Designing a minibinder against a VOC domain-containing protein

The target, a VOC domain-containing protein, has the sequence: MSRMLFVNLPVADLPASMAFYAALGFENNPQFTDETAACMVWSEAIYVMLLTHEKWRTFTDRPIPPSHSSEVMLALSHESRDIVDAVNEAAARHGGSADINPRQDLGFMYSRSLADPDGHVWEMMWMDMSAMENS

The starting binder, 65 residues long, has the sequence: RPNRKYTPEEARAAKADNRRKLPGRLRQVAEAHEQGLLSSALYGLAVKMLHEMYDYNIAYIEENQ

In silico complex, binder last:
């Protein structure tokens, strides 16, 4: 069984953030979702908990930073270059921002960075897993 | 992807070629990281995936001799 990561993210508008993460390919788990928190599933090992500000404050007195301030940047691998492009462009259509940092394209590796509506940074990457094949 | 059959000589050459390419790609991602173009998270992910791809290619060649 793989070890798991759950990331709590404070959000200003929970329904809007749920739509944003669904557009990036996360799946909502309704068993762990209510009006104050939504569980967004990336894989069996990677989860995002979107929390209203009121809910966040029940767990910690740590301030919620402004949307232009970042504590973390989170990286995900994707199955294709086209998916990296699609998720970046979906971010721009769903209240976030595409290309918040310069793209990197090494041919065999490609990355673009996006922000969600609250300014949480995701780094999306693809690597050509066929590029090392002999012949 | 078609199943390939490697003679012993072809398998040896294919594994040597794979080993030759890996250091160059590791160097490219390391250089991009040193220049500030890849974050440490992207660098770690890329290095992990390069090593996994190398291991996969070696195993594939060995299974198809």
């Amino acid at each position: 069984m793989s070890r798991m990561l759950f990331v709590n993210l404070p959000v200003a508008d929970l329904p809007a953030s749920m739509a944003f993460y669904a557009a990036l390919g996360f799946e909502n788990n309704p068993q762990f979702t209510d009006e104050t928190a939504a569980c967004m599933v990336w894989s069996e090992a990677i989860y995002v908990m979107l929390l209203t500000h009121e809910k966040w404050r029940t767990f910690t007195d740590r301030p919620i930073p402004p949307s232009h301030s970042s504590e973390v940047m989170l990286a995900l691998s994707h199955e294709s270059r086209d998916i990296v492009d699609a998720v970046n462009e979906a971010a721009a259509r769903h209240g976030g921002s595409a290309d918040i940092n310069p793209r990197q394209d090494l041919g065999f590796m490609y990355s673009r960075s996006l922000a969600d509506p609250d300014g949480h940074v995701w780094e999306m990457m693809w690597m050509d897993m066929s590029a090392m094949e002999n012949s | 992807r078609p199943n390939r059959k490697y003679t012993p000589e072809e398998a040896r050459a294919a594994k040597a070629d794979n080993r030759r390419k890996l250091p160059g790609r590791l160097r490219q991602v390391a250089e991009a990281h040193e220049q500030g173009l890849l974050s440490s998270a992207l660098y770690g992910l890329a290095v992990k995936m390069l090593h996994e791809m190398y291991d996969y290619n070696i195993a594939y060649i060995e299974e198809n001799q």

The site combines target strands, bearing Ser77, Met109, Glu123, Met125 and Met127, with loops bearing Gln104, Phe108, Met129 and Met132. The binder's first helix leans against Phe108, its connecting loop meets Gln104, Met109 and Glu123, and its second helix lies across the strands and reaches Met132.

All structures and binding effects here are computed rather than measured. Each candidate is made from the best design so far, called the reference, and compared with it. Substitutions always refer to the binder.

What's the binding verdict on L42Y, M49G and Y54I? Prediction: unfavorable, with much weaker binding. In the reference, binder Leu42 rests against target Glu123 and Met125, while binder Met49 spans target Ser77, Met125, Met127 and Met129. Binder Tyr54 has no lasting contact. The candidate cannot be placed reliably. Tyrosine may crowd one spot while glycine empties another and loosens the helix, but these effects cannot be separated.

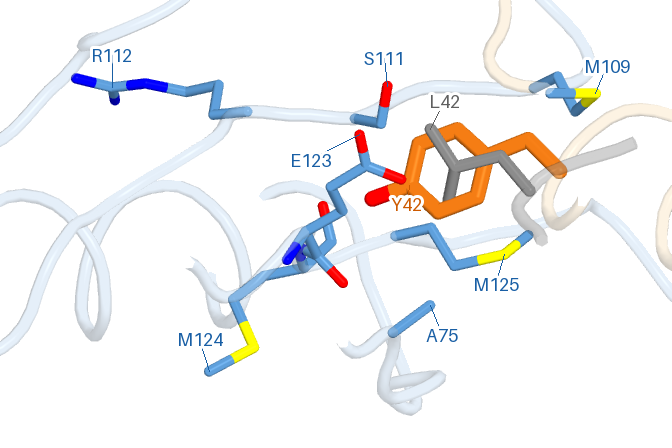
L42Y near target Glu123 and Met125, with the old side chain gray, the new one orange and target residues blue. Each close-up shows one of several predicted models, with close polar atoms joined by dashes; the text follows the consensus of the predictions, so the two can differ.

Do Q28L, M53L and Y54V weaken the interaction with the target? Prediction: no, it is essentially unaffected. Binder Leu53 keeps methionine's contacts with target Met129 and Met132, suggesting that another nonpolar side chain can serve here. Binder Leu28 only grazes target Phe108, where glutamine rested, and position 54 stays free. New contacts appear elsewhere with target Ala131 and Ser135, without net benefit, so the starting design remains the reference.

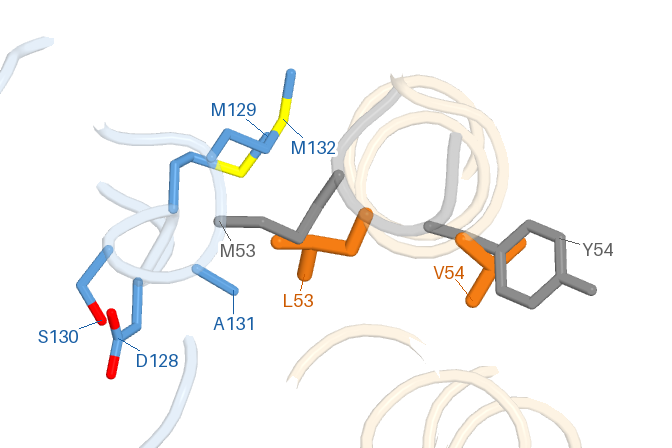
M53L and Y54V near target Met129, Ala131 and Met132.

Does R1Y improve complementarity at the interface? Prediction: no, binding is about the same. Neither arginine nor tyrosine at the binder's N-terminus holds a consistent target contact in this comparison, which probably explains the indifference. Arg1 stays.

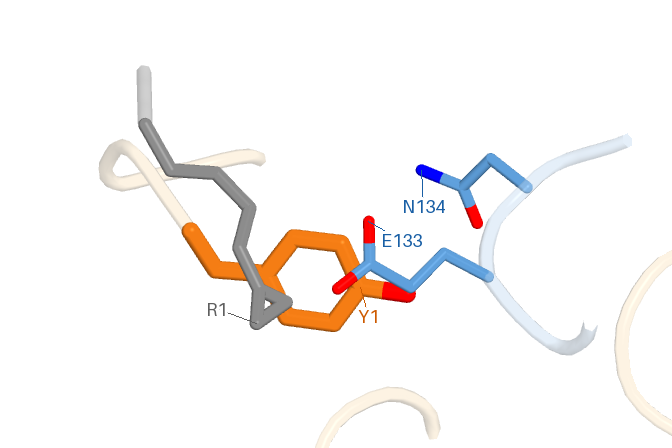
R1Y near target Glu133 and Asn134, with the old binder laid onto the new pose.

Are N18L, V29W and L42I harmful or helpful to the complex? Prediction: very harmful. Binder Asn18 has no regular partner in the reference, but binder Val29 touches target Phe108 and binder Leu42 lies against target Glu123 and Met125. No dependable binding arrangement emerges for the candidate. Tryptophan's bulk or isoleucine's branching near the backbone could each spoil a close fit.

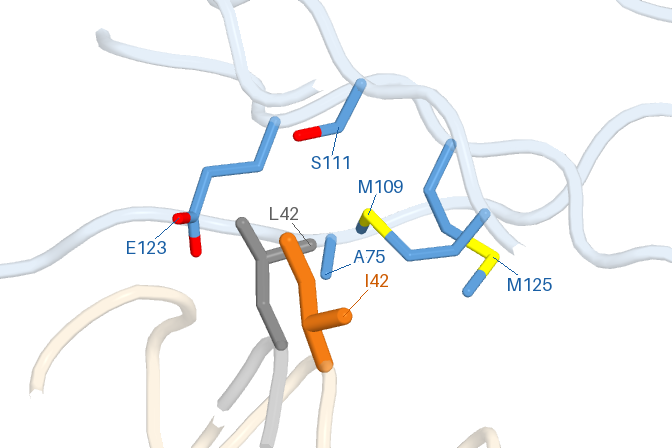
L42I among target Ser111, Glu123 and Met125.

What's the binding verdict on M49F, N57Y and I61S? Prediction: unfavorable, with weaker binding. The candidate's position on the target is uncertain. A rigid ring at binder position 49 may follow target Met125, Met127 and Met129 less well than flexible methionine does. Binder Asn57 also gives up the side chain that hydrogen-bonds to the backbone of target Met132, whereas binder Ile61 has no stable contact to lose.

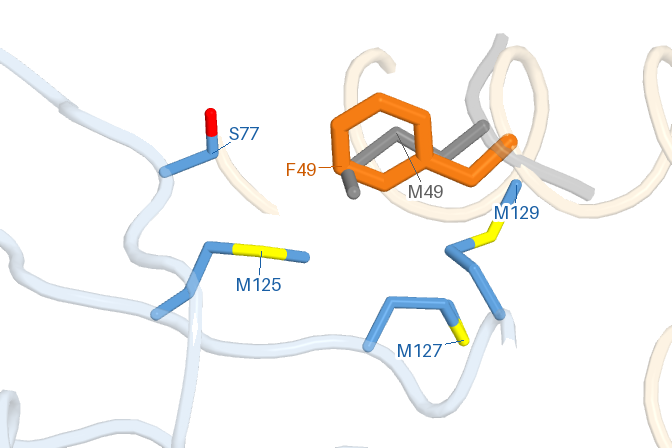
M49F beside target Ser77, Met125, Met127 and Met129.

Does N57L weaken the interaction with the target? Prediction: no, the interaction tightens. Binder Leu57 trades asparagine's hydrogen bond and contact with target Met132 for a nonpolar contact with target Ala131. Meanwhile, binder Lys15 gains hydrogen bonds to the backbone of target Ala131 and Glu133, and binder Tyr6 meets target Ser135. The benefit may come from this rearrangement around the target's tail as much as from leucine itself. This candidate becomes the reference.

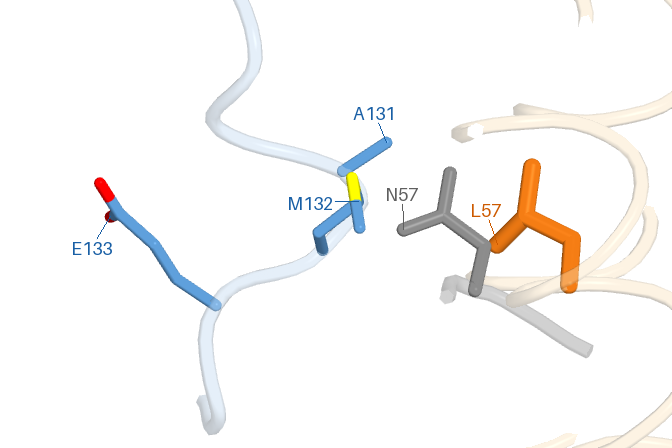
N57L beside target Ala131, Met132 and Glu133.

Do L37A, S39G and L57K improve complementarity at the interface? Prediction: no, binding worsens sharply. In the reference, binder Leu37 touches target Gln104, binder Ser39 hydrogen-bonds to target Glu123, and binder Leu57 meets target Ala131. The candidate has no trustworthy placement. Shortening two loop side chains plausibly removes support, and lysine puts a charge at a nonpolar contact, but no single cause is isolated.

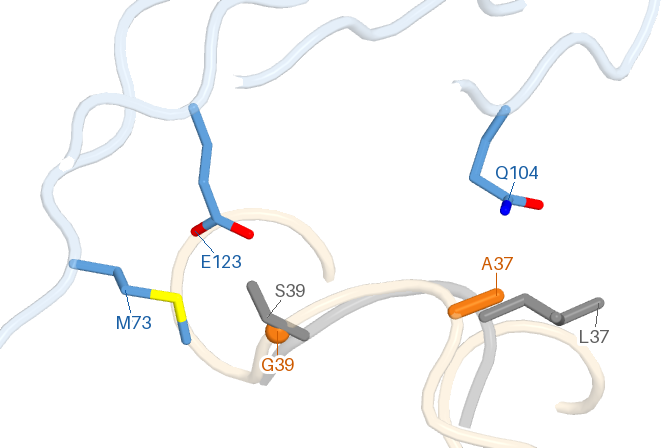
S39G and L37A near target Met73, Gln104 and Glu123.

Is S39D harmful or helpful to the complex? Prediction: very harmful. Binder Ser39 can donate a hydrogen bond to target Glu123, whereas aspartate brings a second negative charge close to it. Repulsion in place of attraction is the likely cause. The binder's Lys15 and Tyr6 also lose their hold on the target's tail, and a contact gained between binder Leu50 and target Phe108 does not compensate.

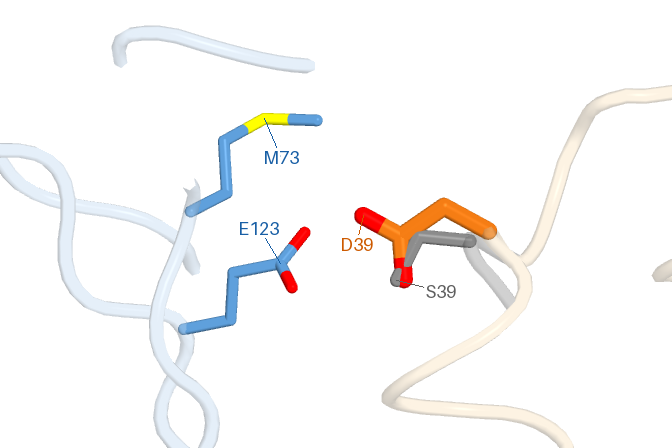
S39D near target Met73 and Glu123.

What's the binding verdict on L42Y, L45F and E52L? Prediction: unfavorable, with far weaker binding. In the reference, binder Leu42 fits against target Ser111, Glu123 and Met125, binder Leu45 against target Ser77 and Met125, and binder Glu52 just brushes target Met132. The candidate's binding mode is unresolved. Two aromatic rings on neighboring helical turns may be too bulky to let the helix settle onto the strands.

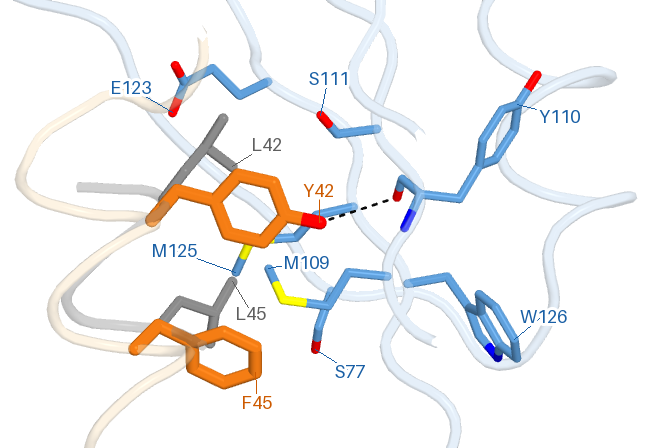
L42Y and L45F over target Ser77, Ser111, Glu123 and Met125.

Do R25M, L37K and L57N weaken the interaction with the target? Prediction: no, it grows stronger. Binder Met25 keeps arginine's contact with target Phe108 and adds Ala131 and Met132. Binder Lys37 still touches target Gln104, while the restored binder Asn57 only skims target Met132 and Glu133.

The binder shifts, bringing its Lys21 and Leu22 against target Met132 and its Leu50 against target Phe108, and losing the tail contacts of its Tyr6 and Lys15. A nonpolar cluster around target Met132 plausibly outweighs those losses, though the credit belongs to the set. This candidate is the new reference.

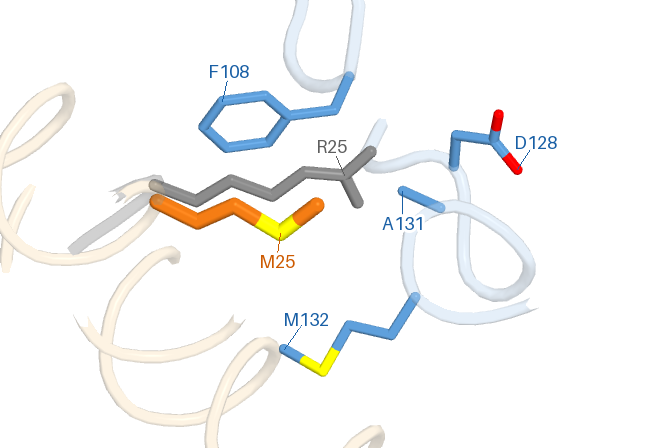
R25M beside target Phe108, Ala131 and Met132.

Do V29I, L38R and M53Q improve complementarity at the interface? Prediction: no, binding is much worse. Binder Met53 now reaches target Met127, Met129, Ala131 and Met132, but polar glutamine keeps only Met129. Binder Arg38 retains leucine's partners, target Gln104 and Met109, while placing a charge beside that methionine. Binder Ile29 adds target Met109 to Phe108, yet binder Met49 loses target Met129 and binder Leu50 loses target Phe108. Thinner nonpolar coverage is a reasonable explanation.

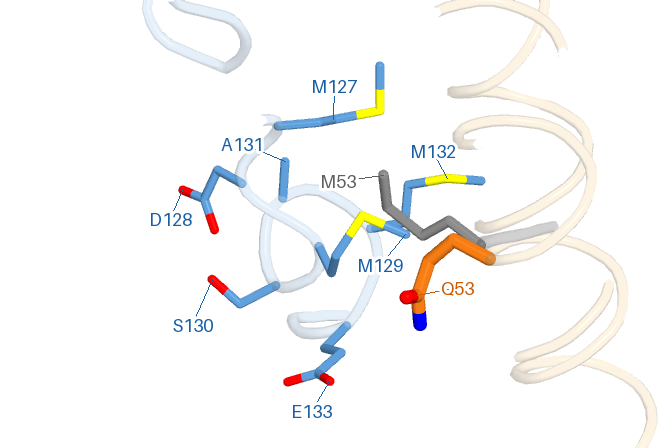
M53Q near target Met127, Met129, Ala131 and Met132.

Is G24D harmful or helpful to the complex? Prediction: neither; roughly neutral. Position 24 in the binder's first helix has no persistent target contact as glycine or aspartate, so the added charge probably just meets solvent. The reference keeps Gly24.

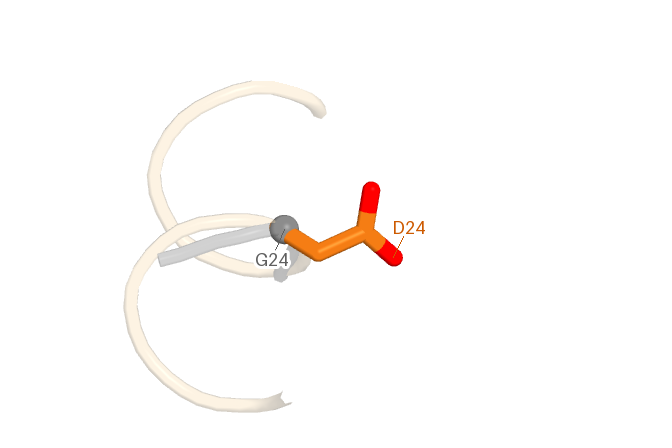
G24D, with no target residue close enough to be drawn.

What's the binding verdict on L22I? Prediction: unfavorable, with weaker binding. Binder Leu22 rests against target Met132, and isoleucine loses that contact. Binder Met25 also parts from target Ala131 and Met132, and binder Leu50 from target Phe108, although binder Asn57 moves onto Met132. Leucine and isoleucine are the same size and similarly nonpolar, so shape appears to matter here.

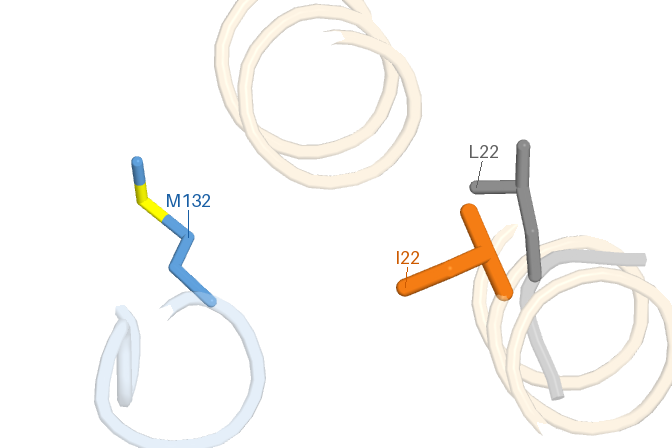
L22I near target Met132.

Do Q28W, V29M and L38I weaken the interaction with the target? Prediction: yes, they weaken it. Binder Trp28 and Met29 both keep target Phe108 and add Leu106, with Met29 also reaching target Met109. Binder Ile38 retains target Gln104 and Met109, and binder Leu42 swaps target Ser111 for Met109. The contacts do not explain the decline, a reminder that touching more residues need not mean fitting better.

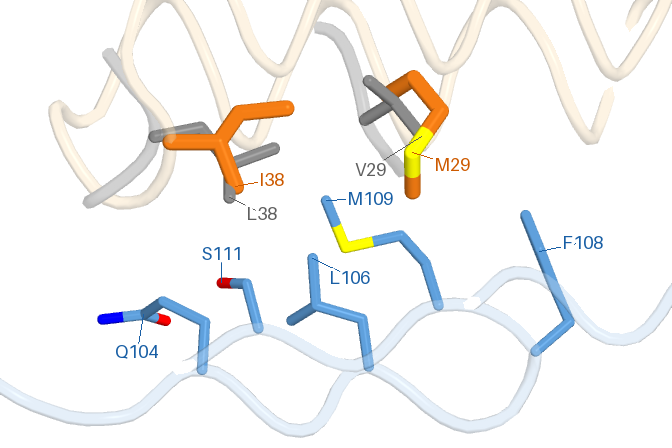
V29M and L38I near target Gln104, Leu106, Phe108 and Met109.

Does A46R improve complementarity at the interface? Prediction: no, binding worsens greatly. Binder Ala46 makes only light contact with target Met109, Met125 and Met127, yet with arginine there no credible complex is found. Alanine probably faces a tight, nonpolar space that cannot accept a long, charged side chain. Light contact does not imply spare room.

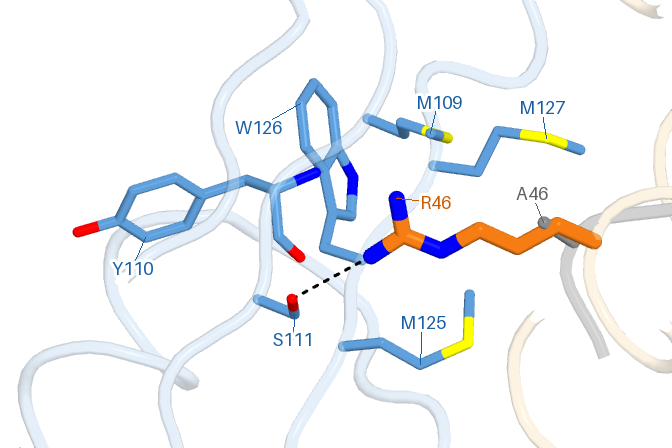
A46R among target Met109, Met125 and Met127.

Is A16E harmful or helpful to the complex? Prediction: neither; it makes little difference. Alanine and glutamate both suit a helix, and neither engages the target consistently from binder position 16. The substitution is not kept.

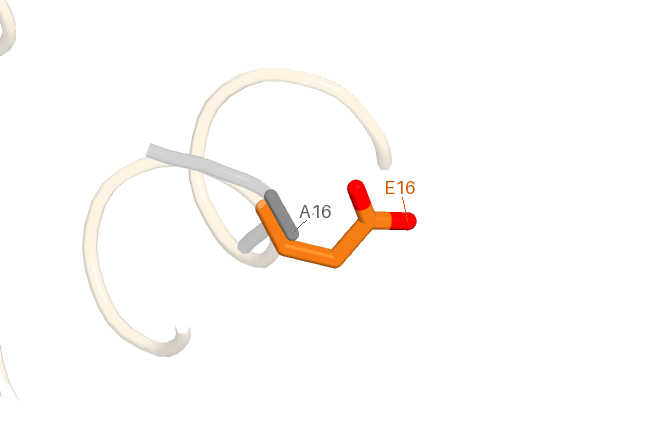
A16E, with no target residue near enough to be shown.

What's the binding verdict on N18V, R19L and P23K? Prediction: favorable, with stronger binding. Binder Val18 settles against target Met132, which asparagine hardly reached, while binder positions 19 and 23 remain without regular partners. Binder Asp17 gains a hydrogen bond to target Asn134, and binder Asn57 makes contact with target Met132 as binder Tyr54 leaves it. Valine may extend the nonpolar cluster, and removing proline may steady the first helix, but neither is tested alone. All three substitutions enter the reference.

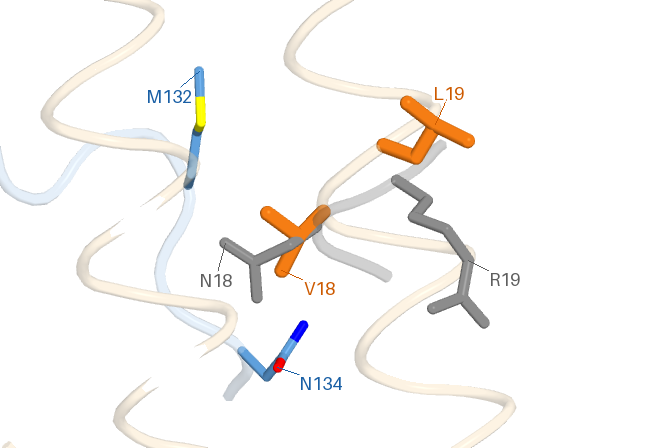
N18V and R19L near target Met132 and Asn134.

Do M25V, A41D and A46D weaken the interaction with the target? Prediction: yes, severely. In the reference, binder Met25 bridges target Phe108, Ala131 and Met132, binder Ala41 lies just within reach of target Ala75 and Glu123, and binder Ala46 touches target Met109. The candidate cannot be positioned with any certainty. Valine may be too short to bridge, Asp41 may repel Glu123, and Asp46 would face nonpolar surroundings.

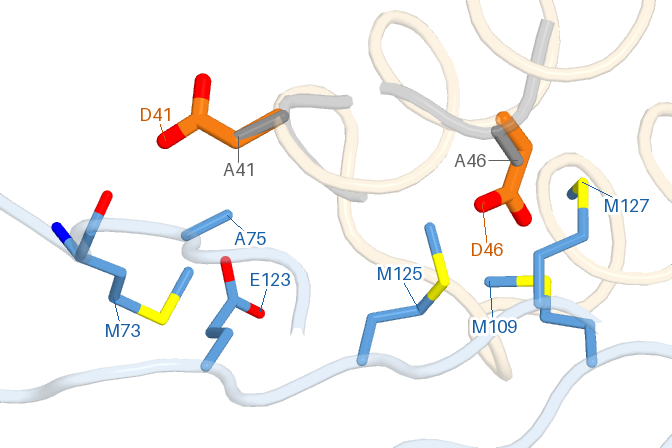
A46D and A41D near target Ala75, Met109 and Glu123, with the candidate laid onto the earlier design's pose.

The best design overall is the candidate that introduces N18V, R19L and P23K. It also carries R25M and L37K, with position 57 back to asparagine. It is predicted to bind far better than the start, and its interface is modelled with confidence.

Its sequence is: RPNRKYTPEEARAAKADVLRKLKGMLRQVAEAHEQGKLSSALYGLAVKMLHEMYDYNIAYIEENQ

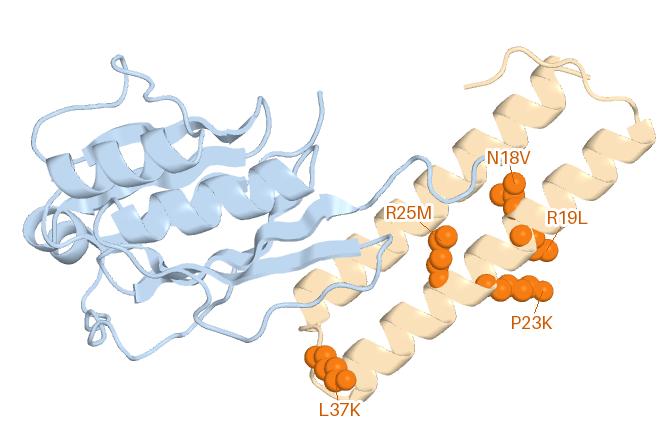
The whole final complex, with the target pale blue, the binder pale orange and side chains that differ from the start as orange spheres.

The predictions favor a binder that covers this target's methionine-rich surface with well-fitted nonpolar side chains. On the binder's second helix, Leu42, Leu45 and Met49 lie over the strands around target Met125, while Leu50 and Met53 cover target Met127 and Met132. Small Ala46 suits the space beside target Met109. On the first helix, the favored arrangement gathers Val18, Lys21, Leu22 and Met25 around target Met132, with Met25, Gln28 and Val29 against target Phe108. In the binder's loop, the models favor Leu38 beside target Met109 and a hydrogen-bond donor, Ser39, facing target Glu123.

The clearest things to avoid, each predicted from a single substitution, are a negative charge at binder position 39, a long charged side chain at 46, and isoleucine at 22. Combined substitutions also caution, less directly, against aromatic rings at 42, 45 and 49, larger side chains at 29, a short one at 25 and a polar one at 53. Binder positions 16 and 24 accept an acidic side chain without any expected gain, so the predictions favor attention to shape and charge where the two proteins meet.